A lone aspartate stands among the otherwise uncharged residues of a site on the Kelch repeat protein of Rodentolepis nana. The site is built mostly from strands and offers aliphatic and aromatic side chains along with a pair of serines. Its partner here is a minibinder of 67 residues. All the structures and outcomes that follow are predictions from models, and none has been checked by experiment.

The target sequence, which may be one domain of the protein, is: MWWEGLPDMSTGRFGSAAINIPELGVLVLGGQGVDAEELNTVELFQISAENSVWCSFTPMLKTIYRPVVDFFQGCVYVVGSQFSHPQTAEFLSITNGRQGQWTLISKSLSTRRYLSSMLAFSDHLYIVAEGGNVYELETSHEENVSAITSHSILN

The starting binder is: MKISREEAKEVVKEAEEFLKKRGIDSSITVEELIKGAEELAKNNKYYSPGQLLDKAFLRFILEKLFS

Here is the predicted structure of the unmutated complex.
């Protein structure tokens, strides 16, 4: 349960996503604040034997409400939309951590629907949208930003 | 685990509709879906119960599409 062992953050968020990143801690990404503002901010809960605290992490390039998130091949991938359109995708290499930058992926998904989930499966990232269409996010380069080519895997 | 059985029933219905539309003769029980979500929670306990159900749904769908 994501809320079970996690202390309260100092600010409220609705429609955010959370993910545990090995050796870093828990990231809470995006969503909507108490005044209905869409957020690009990221909070980090650092897991340490001596001190467990919330702190600010590198903000995303775009505000994203109801993002889907996964950790894949050393990177955090976040996909979602501002006001439900257009979809944006960003990734961050964890080896660069707070000193890195999010990289905006130039192609959007072909759907206008909210996304339900993302999952790493058999060395690929997949996303399911509301309504049931499934998309594969192709990641082509470890060293450079590549456009994510998404397509329905429906026949 | 605090996974809602009512939400799981809804997710099972979505999975069955997804597979039926594609002519795939497979199903998942509510118990199987909840077990899948619980397995995913062991690897990342900070997902919400709803996120875990949605990820378990996607894993099940992918397993059937690529089996």
């Amino acid at each position: 349960m994501w809320w079970e062992g996690l202390p309260d953050m100092s600010t409220g968020r609705f429609g955010s996503a959370a993910i545990n990143i090995p050796e870093l801690g828990v990231l809470v990404l995006g969503g909507q604040g108490v005044d209905a503002e869409e957020l690009n901010t990221v909070e980090l809960f650092q897991i340490s034997a001596e001190n467990s605290v919330w702190c600010s992490f590198t903000p995303m390039l775009k505000t994203i409400y109801r993002p889907v998130v996964d950790f894949f091949q050393g990177c955090v991938y976040v996909v979602g939309s501002q006001f439900s359109h257009p979809q944006t995708a960003e990734f961050l290499s964890i080896t660069n951590g707070r000193q890195g930058q999010w990289t905006l992926i130039s192609k959007s998904l072909s759907t206008r629907r909210y996304l339900s989930s993302m999952l790493a499966f058999s060395d690929h990232l997949y996303i399911v949208a509301e309504g049931g269409n499934v998309y594969e996010l192709e990641t082509s380069h470890e060293e450079n930003v590549s456009a994510i080519t998404s397509h329905s895997i429906l026949n | 685990m605090k996974i809602s059985r009512e939400e799981a029933k809804e997710v099972v219905k979505e999975a069955e509709e997804f597979l039926k539309k594609r002519g795939i003769d497979s199903s998942i029980t509510v118990e199987e879906l909840i077990k899948g979500a619980e397995e995913l929670a062991k690897n990342n306990k900070y997902y919400s119960p709803g996120q875990l159900l949605d990820k378990a749904f996607l894993r099940f769908i992918l397993e059937k599409l690529f089996s």

The binder initially engages the target mainly through helix 3. Its Lys55 hydrogen-bonds to the backbone of target Val69 and Met118, while its Leu58 lies against Ser117, Met118, Leu119 and Val128. Further along, binder Arg59, Leu62, Glu63 and Phe66 together cover target Leu119, Phe121, Tyr126 and Ile153. Phe18 in helix 1 meets target Gly132 and Leu154, and Ser48 in a binder loop meets target Trp2. Each variant is made from, and compared with, the best design so far, called the template.

The replacement D54E scores below the starting design. Asp54, in binder helix 3, only grazes target Ser116 and Ser117, and glutamate grazes Ser117 alone. The longer side chain keeps the negative charge without finding a partner, so it may add flexibility for no return.

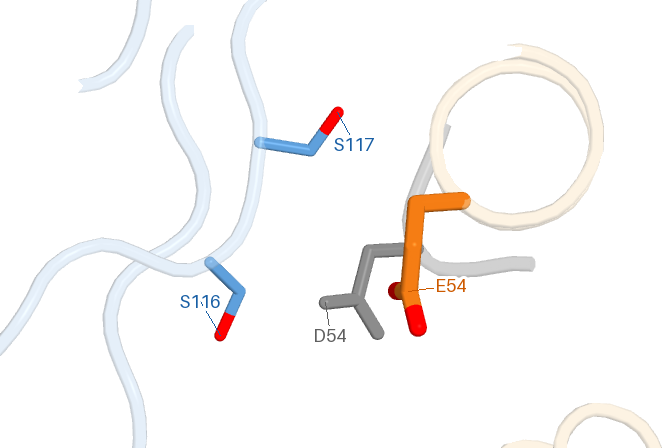
D54E beside Ser116 and Ser117, with the old side chain in gray, the new one in orange and target residues in blue. Throughout, dashed lines are the polar contacts of just the one model drawn; the description keeps to bonds found in a majority of the models.

L62F is predicted to weaken binding greatly. Binder Leu62 rests against the rings of target Phe121 and Tyr126, whereas the phenylalanine variant cannot be placed on the target with confidence. An aromatic neighbourhood need not welcome another ring, and the branched shape of leucine probably fits this space better.

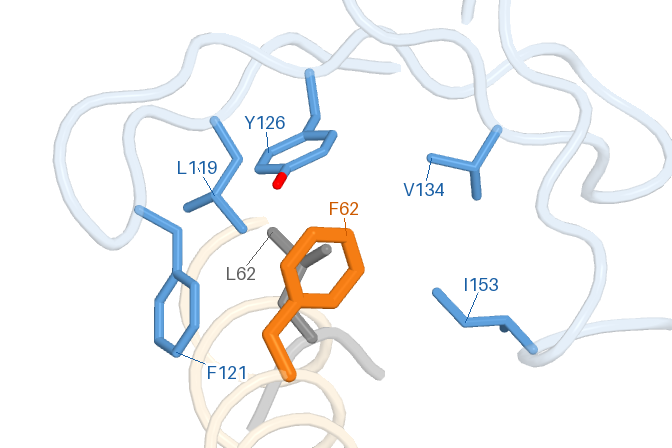
L62F with target Leu119, Phe121, Tyr126, Val134 and Ile153.

Y46F is inferior by the score. Tyr46, in the binder loop, brushes target Trp2 and Asn20. Phenylalanine lies against target Ile19, Asn20, Ile21, Pro22 and Phe71, and its backbone hydrogen-bonds to that of Asn20. These richer contacts do not explain the loss, and they show that more contact need not mean a better design.

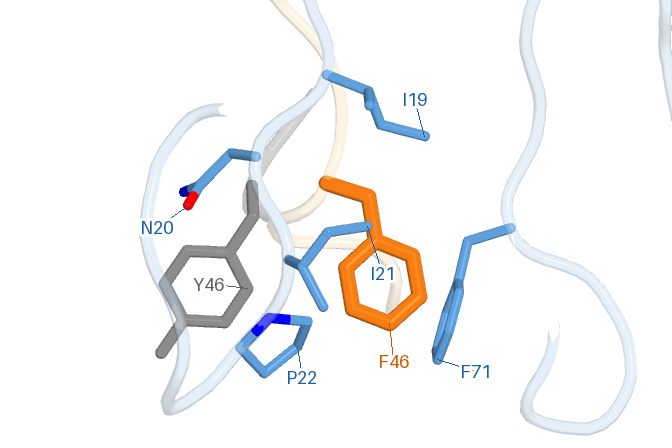
Y46F near target Ile19, Asn20, Ile21, Pro22 and Phe71, with the old binder laid onto the new pose.

The pair Y46E+L65W scores below the template. Beforehand, binder Tyr46 touches the target only lightly and Leu65 has no lasting contact; afterwards, no reliable pose emerges. Either an acid in place of the loop's ring or a bulky indole on helix 3 could be responsible.

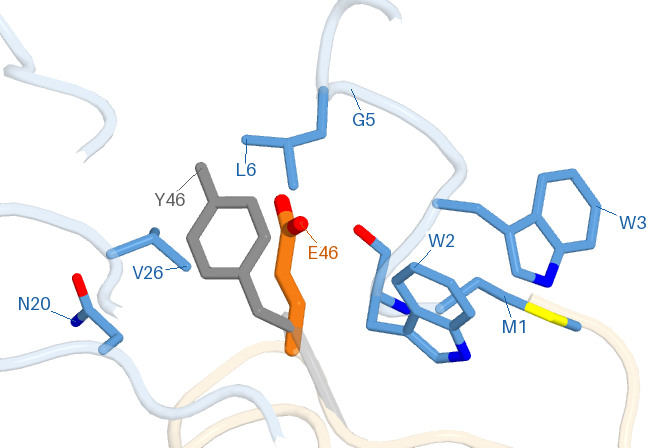
Y46E near target Trp2, Trp3, Leu6, Asn20 and Val26, with the variant laid onto the earlier design's pose.

N44Y+Y47L is far superior by the score and becomes the template. Binder Asn44 has no stable contact, but tyrosine reaches target Ile19 and Asp70 and hydrogen-bonds to the aspartate. Binder Tyr47 skims target Trp2 and Asp70, while the smaller leucine skims Trp2, Trp3 and Ala18. In helix 3, Asp54 now settles against target Ser116, and Leu58 gains target Tyr126 and Ile127. A ring that also donates a hydrogen bond plausibly anchors the loop, although neither replacement can be credited separately.

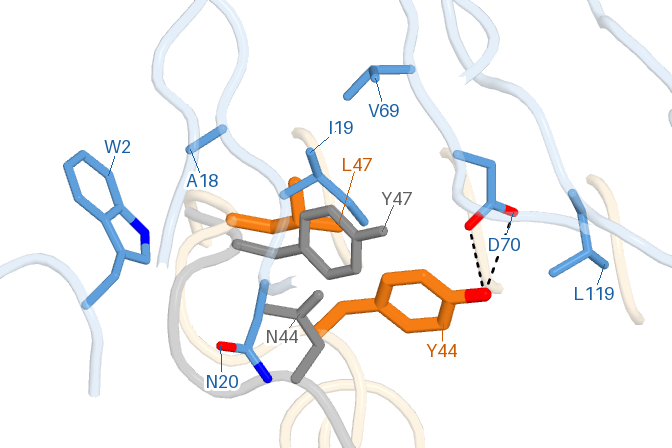
N44Y+Y47L with target Trp2, Ala18, Ile19, Asn20, Val69, Asp70 and Leu119.

F57Y+F66W scores far below this new template. Binder residue 57 lies against target Val128 with either ring, and tryptophan at 66 keeps target Tyr126 while adding Phe121. The contacts offer no clear cause. A hydroxyl beside a nonpolar valine may be costly to bury, or the indole may be too large.

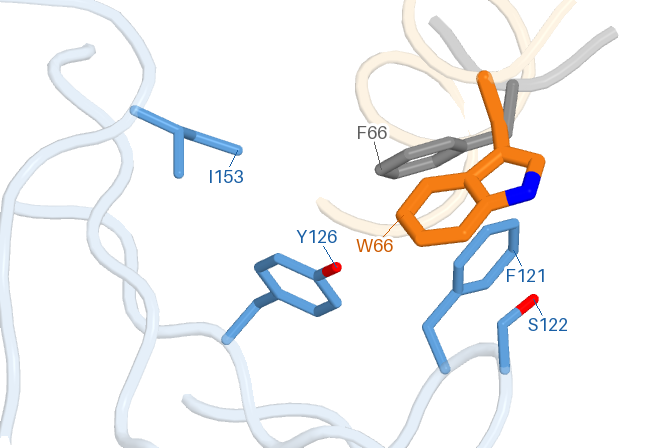
F66W with target Phe121, Ser122, Tyr126 and Ile153.

With L47H+E63K the score is essentially unchanged, and the template stays. Binder His47 makes only glancing contact, with target Trp2, Ala18 and Val69, much as leucine does with its neighbours. Lysine at 63 leans on target Phe121 just as glutamate does, which suggests that this contact depends more on the carbon stem than on the charge.

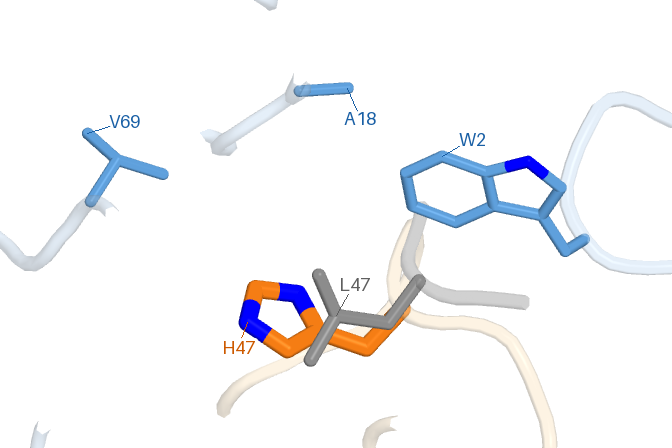
L47H with target Trp2, Ala18 and Val69.

K45I is predicted to weaken binding sharply. Lys45 of the binder loop has only a faint contact with target Trp2, and isoleucine has none that persists. So small a change hardly accounts for the outcome. A nonpolar, beta-branched residue may instead disturb the loop conformation that presents the adjacent Tyr44.

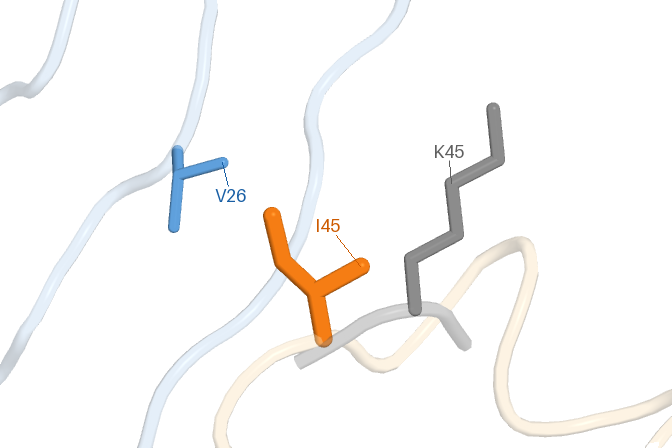
K45I with target Val26.

The variant K55M+L62V is far inferior by the score. In the template, binder Lys55 forms a salt bridge with target Asp70, hydrogen-bonds to the Met118 backbone and lies along Leu119. Methionine can supply neither polar interaction, and valine at 62 has less reach toward target Phe121 and Tyr126. The variant has no dependable pose, and either loss might be the reason.

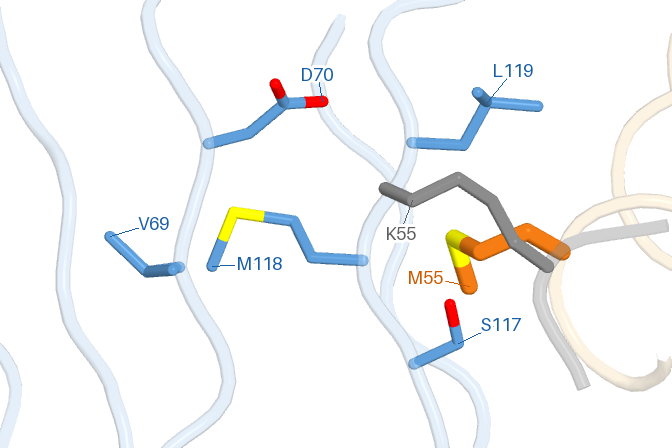
K55M near target Val69, Asp70, Ser117, Met118 and Leu119, with the variant laid onto the earlier design's pose.

R22K scores below the template. Both side chains, on binder helix 1, are positive and both meet target Leu154, but the nearby binder Phe18 loses its contact with target Val134. Arginine may therefore help to position this helix in a way that lysine does not.

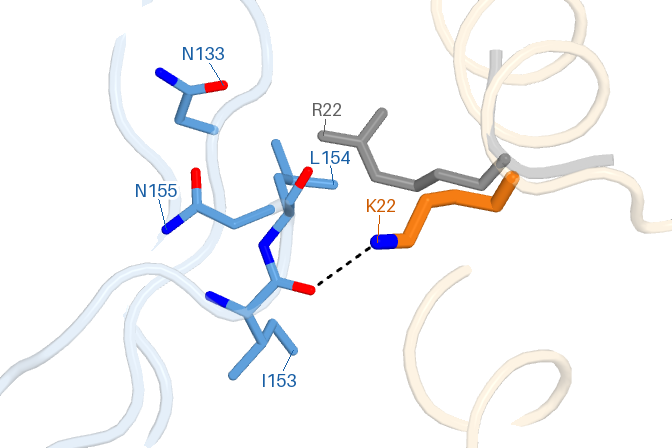
R22K with target Asn133, Ile153, Leu154 and Asn155.

For L58Y+L62F, binding is predicted to weaken greatly. Binder Leu58 is surrounded by target Ser117, Met118, Leu119, Tyr126, Ile127, Val128 and Val134, and with both leucines turned into rings the placement of the binder becomes uncertain. Crowding is a likely cause, but L62F already does severe harm alone in the starting design, so the effect of the tyrosine is unresolved.

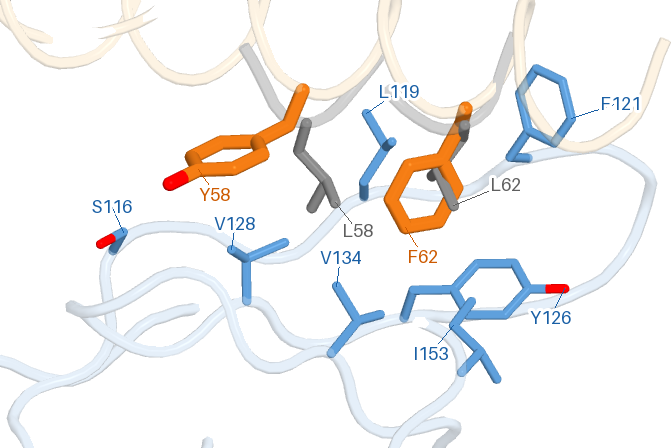
L58Y+L62F with target Ser116, Leu119, Phe121, Tyr126, Val128, Val134 and Ile153.

L65V scores about level with the template and is not carried forward. Binder Leu65 just reaches target Ile153, while valine makes no sustained contact, and binder Arg22 also parts from target Leu154. Both contacts appear to be peripheral, since they can go at little cost.

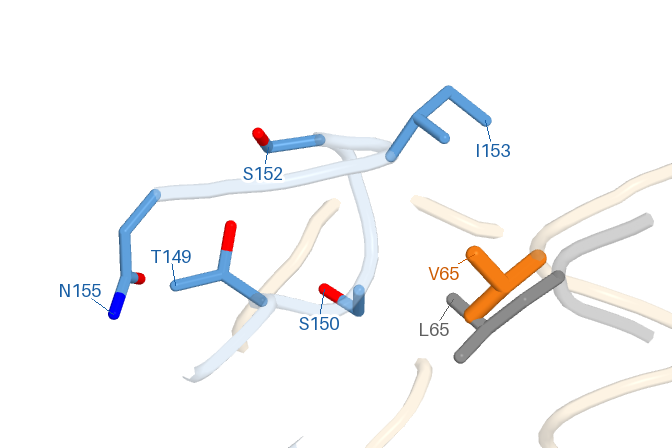
L65V with target Thr149, Ser150, Ser152, Ile153 and Asn155.

Q51L leaves predicted binding much the same, and glutamine is retained. This helix 3 position trades a slight contact with target Ser16 for one with Trp2. Binder Tyr46 and Ser48 gain backbone hydrogen bonds to target Glu4 and Trp2 respectively, while binder Lys55 no longer rests on target Leu119. The gains and the loss may offset one another.

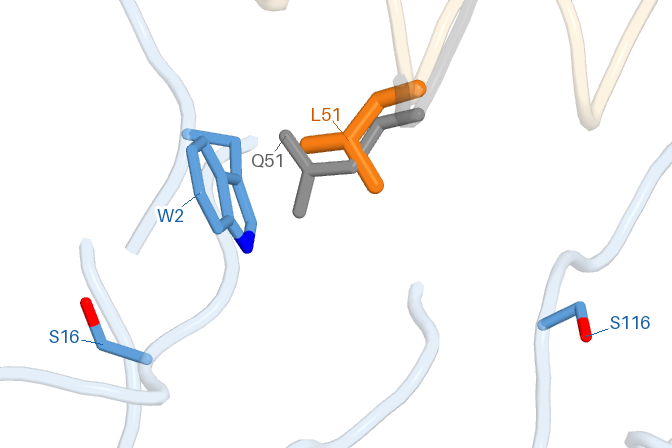
Q51L with target Trp2, Ser16 and Ser116.

Y44M+L62A scores far below the template. Methionine lacks the hydroxyl that binder Tyr44 can offer target Asp70, and alanine is probably too short to fill the place of Leu62 against target Phe121 and Tyr126. No trustworthy pose is found. The two effects cannot be separated, though every variant lacking Leu62 has fared very poorly.

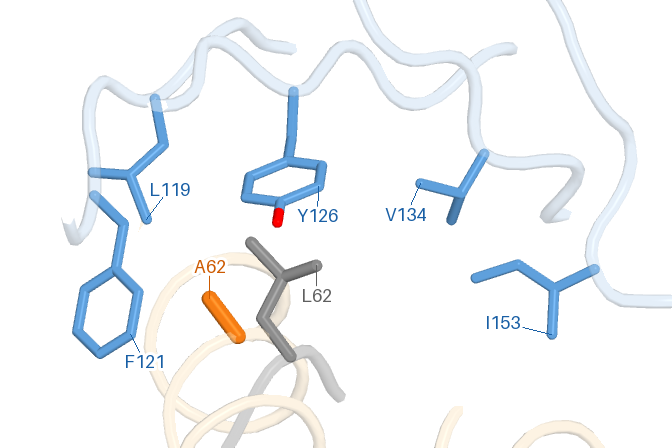
L62A with target Leu119, Phe121, Tyr126, Val134 and Ile153.

D54H is predicted to strengthen binding and is adopted into the template. Binder Asp54 contacts only target Ser116, whereas histidine spans Ser116 and Val128. Binder Tyr46 also gains target Ala18, and Gln51 gains a backbone hydrogen bond to target Ser117. In exchange, binder Phe18, Tyr44 and Leu58 lose target Gly132, Ile19 and Ser117 respectively. A largely neutral ring seems to suit this partly polar, partly nonpolar spot better than either aspartate or glutamate.

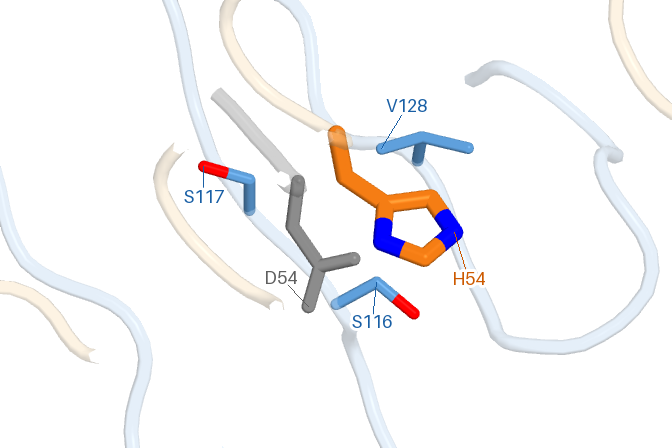
D54H with target Ser116, Ser117 and Val128.

F66N is comparable to the template by the score and is not kept. Binder Phe66 now lies against target Phe121, and asparagine preserves that contact. Since a small amide serves about as well as a ring, this end of helix 3 probably contributes little through hydrophobic burial.

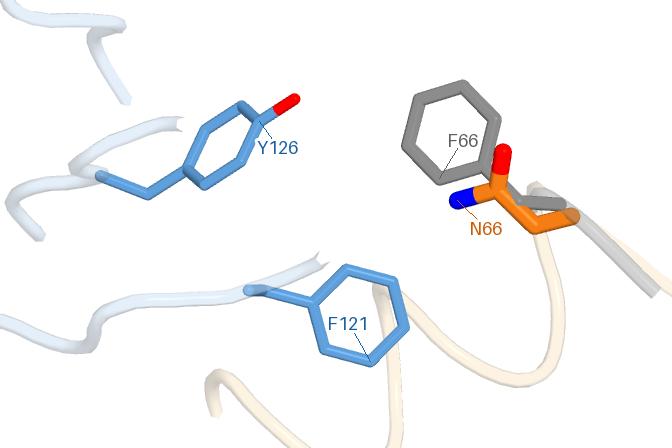
F66N with target Phe121 and Tyr126.

The combination Q51M+H54T is far inferior by the score. Methionine at 51 meets target Trp2, and the hydrogen bond to Ser117 disappears. Threonine at 54 touches target Ser116 and Ser117 but misses Val128. The binder shifts, so that its Phe18, Tyr44 and Lys45 pick up target Gly132, Ile19 and Asn20, while its Phe18, Tyr46 and Lys55 give up Val134, Ala18 and Leu119. The earlier tolerance of Q51L points toward the lost histidine as the cause, without proving it.

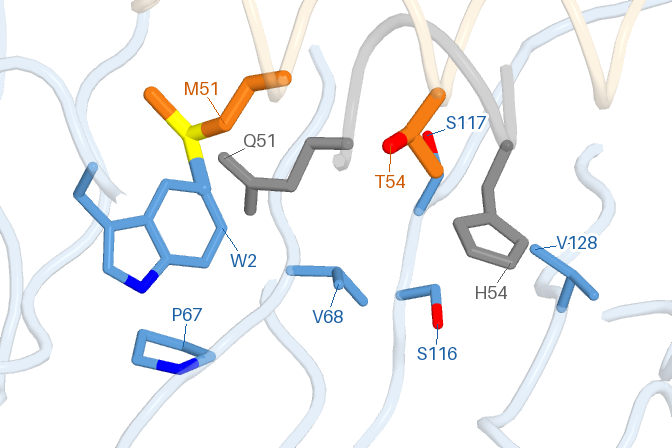
Q51M+H54T with target Trp2, Pro67, Val68, Ser116, Ser117 and Val128.

L58Q is predicted to weaken binding severely. Binder Leu58 nestles among target Met118, Leu119, Tyr126, Val128 and Val134, whereas glutamine hydrogen-bonds to Ser116 and Ser117. The pose changes: binder Gln51 and His54 lose their hold on those serines, Phe18 moves from target Val134 to Ile153, and Leu62 gains target Leu119 and Val134. The new hydrogen bonds apparently cannot repay the loss of a buried nonpolar side chain.

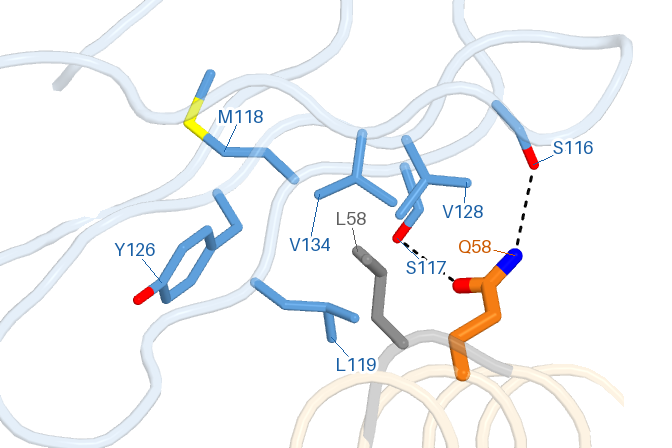
L58Q with target Ser116, Ser117, Met118, Leu119, Tyr126, Val128 and Val134.

E14M scores above the template and is carried forward. Glu14, in binder helix 1, lightly touches target Gly131 and Gly132, and methionine touches Val128 and Gly132 just as lightly, while binder Phe57 gains target Val134. The benefit may be indirect, arising from the removal of a charge at the rim of the hydrophobic patch and a closer fit of Phe57.

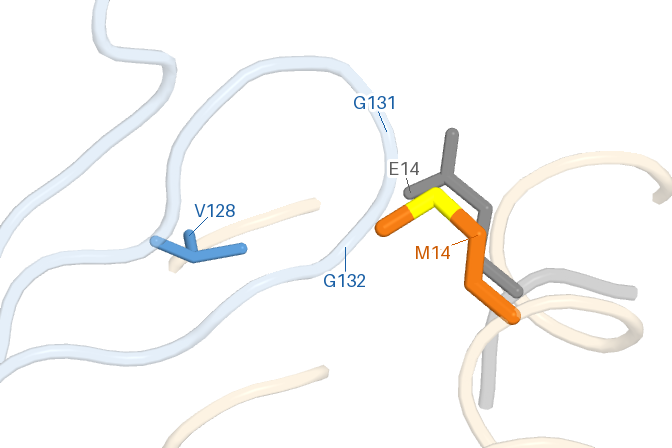
E14M with target Val128, Gly131 and Gly132.

The best design overall thus carries E14M+N44Y+Y47L+D54H. It scores far above the starting binder, and its interface is predicted with confidence.

Its sequence is: MKISREEAKEVVKMAEEFLKKRGIDSSITVEELIKGAEELAKNYKYLSPGQLLHKAFLRFILEKLFS

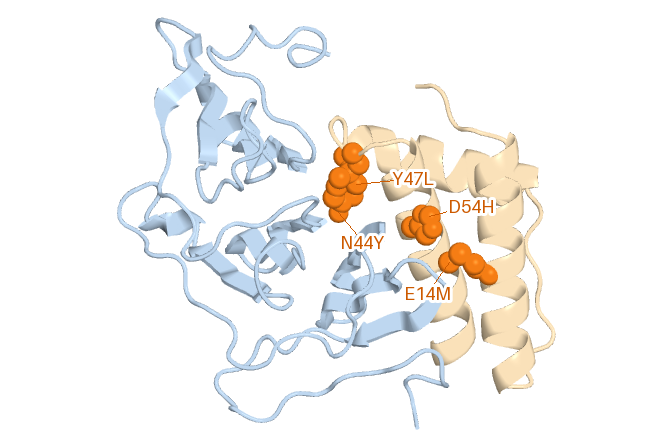
The whole final complex, with the target in pale blue, the binder in pale orange and the side chains that differ from the start as orange spheres.

The predictions favor a binder whose helix 3 lays closely fitting nonpolar side chains across the target strands. Leu58 is central, contacting target Met118, Leu119, Tyr126, Ile127, Val128 and Val134, with Leu62 against target Phe121 and Tyr126. Binder Phe57 and Phe18 extend this cover around target Val134, and Arg59 and Glu63 flank it at target Leu119 and Phe121. The favored polar links run from binder Lys55 to target Asp70 and the Met118 backbone, and from binder Gln51 to target Ser117. Near target Val128, histidine at binder position 54 and methionine at 14 are preferred to acids.

In the binder loop, the predictions favor Tyr44 and Leu47 as a pair, although neither is among the main contacts of the final model. They also favor keeping Lys45 and Tyr46, the latter ending up against target Trp3, Leu6, Ala18, Asn20 and Val26, and keeping Arg22 in helix 1. The clearest replacements to avoid are a polar amide at 58, an aromatic ring at 62 and isoleucine at 45. Shrinking Leu62, removing the charge of Lys55 and enlarging the rings at 57 and 66 are also disfavored, but only on the evidence of paired replacements. Binder positions 47, 51, 63, 65 and 66 each accept some change with little effect on predicted binding.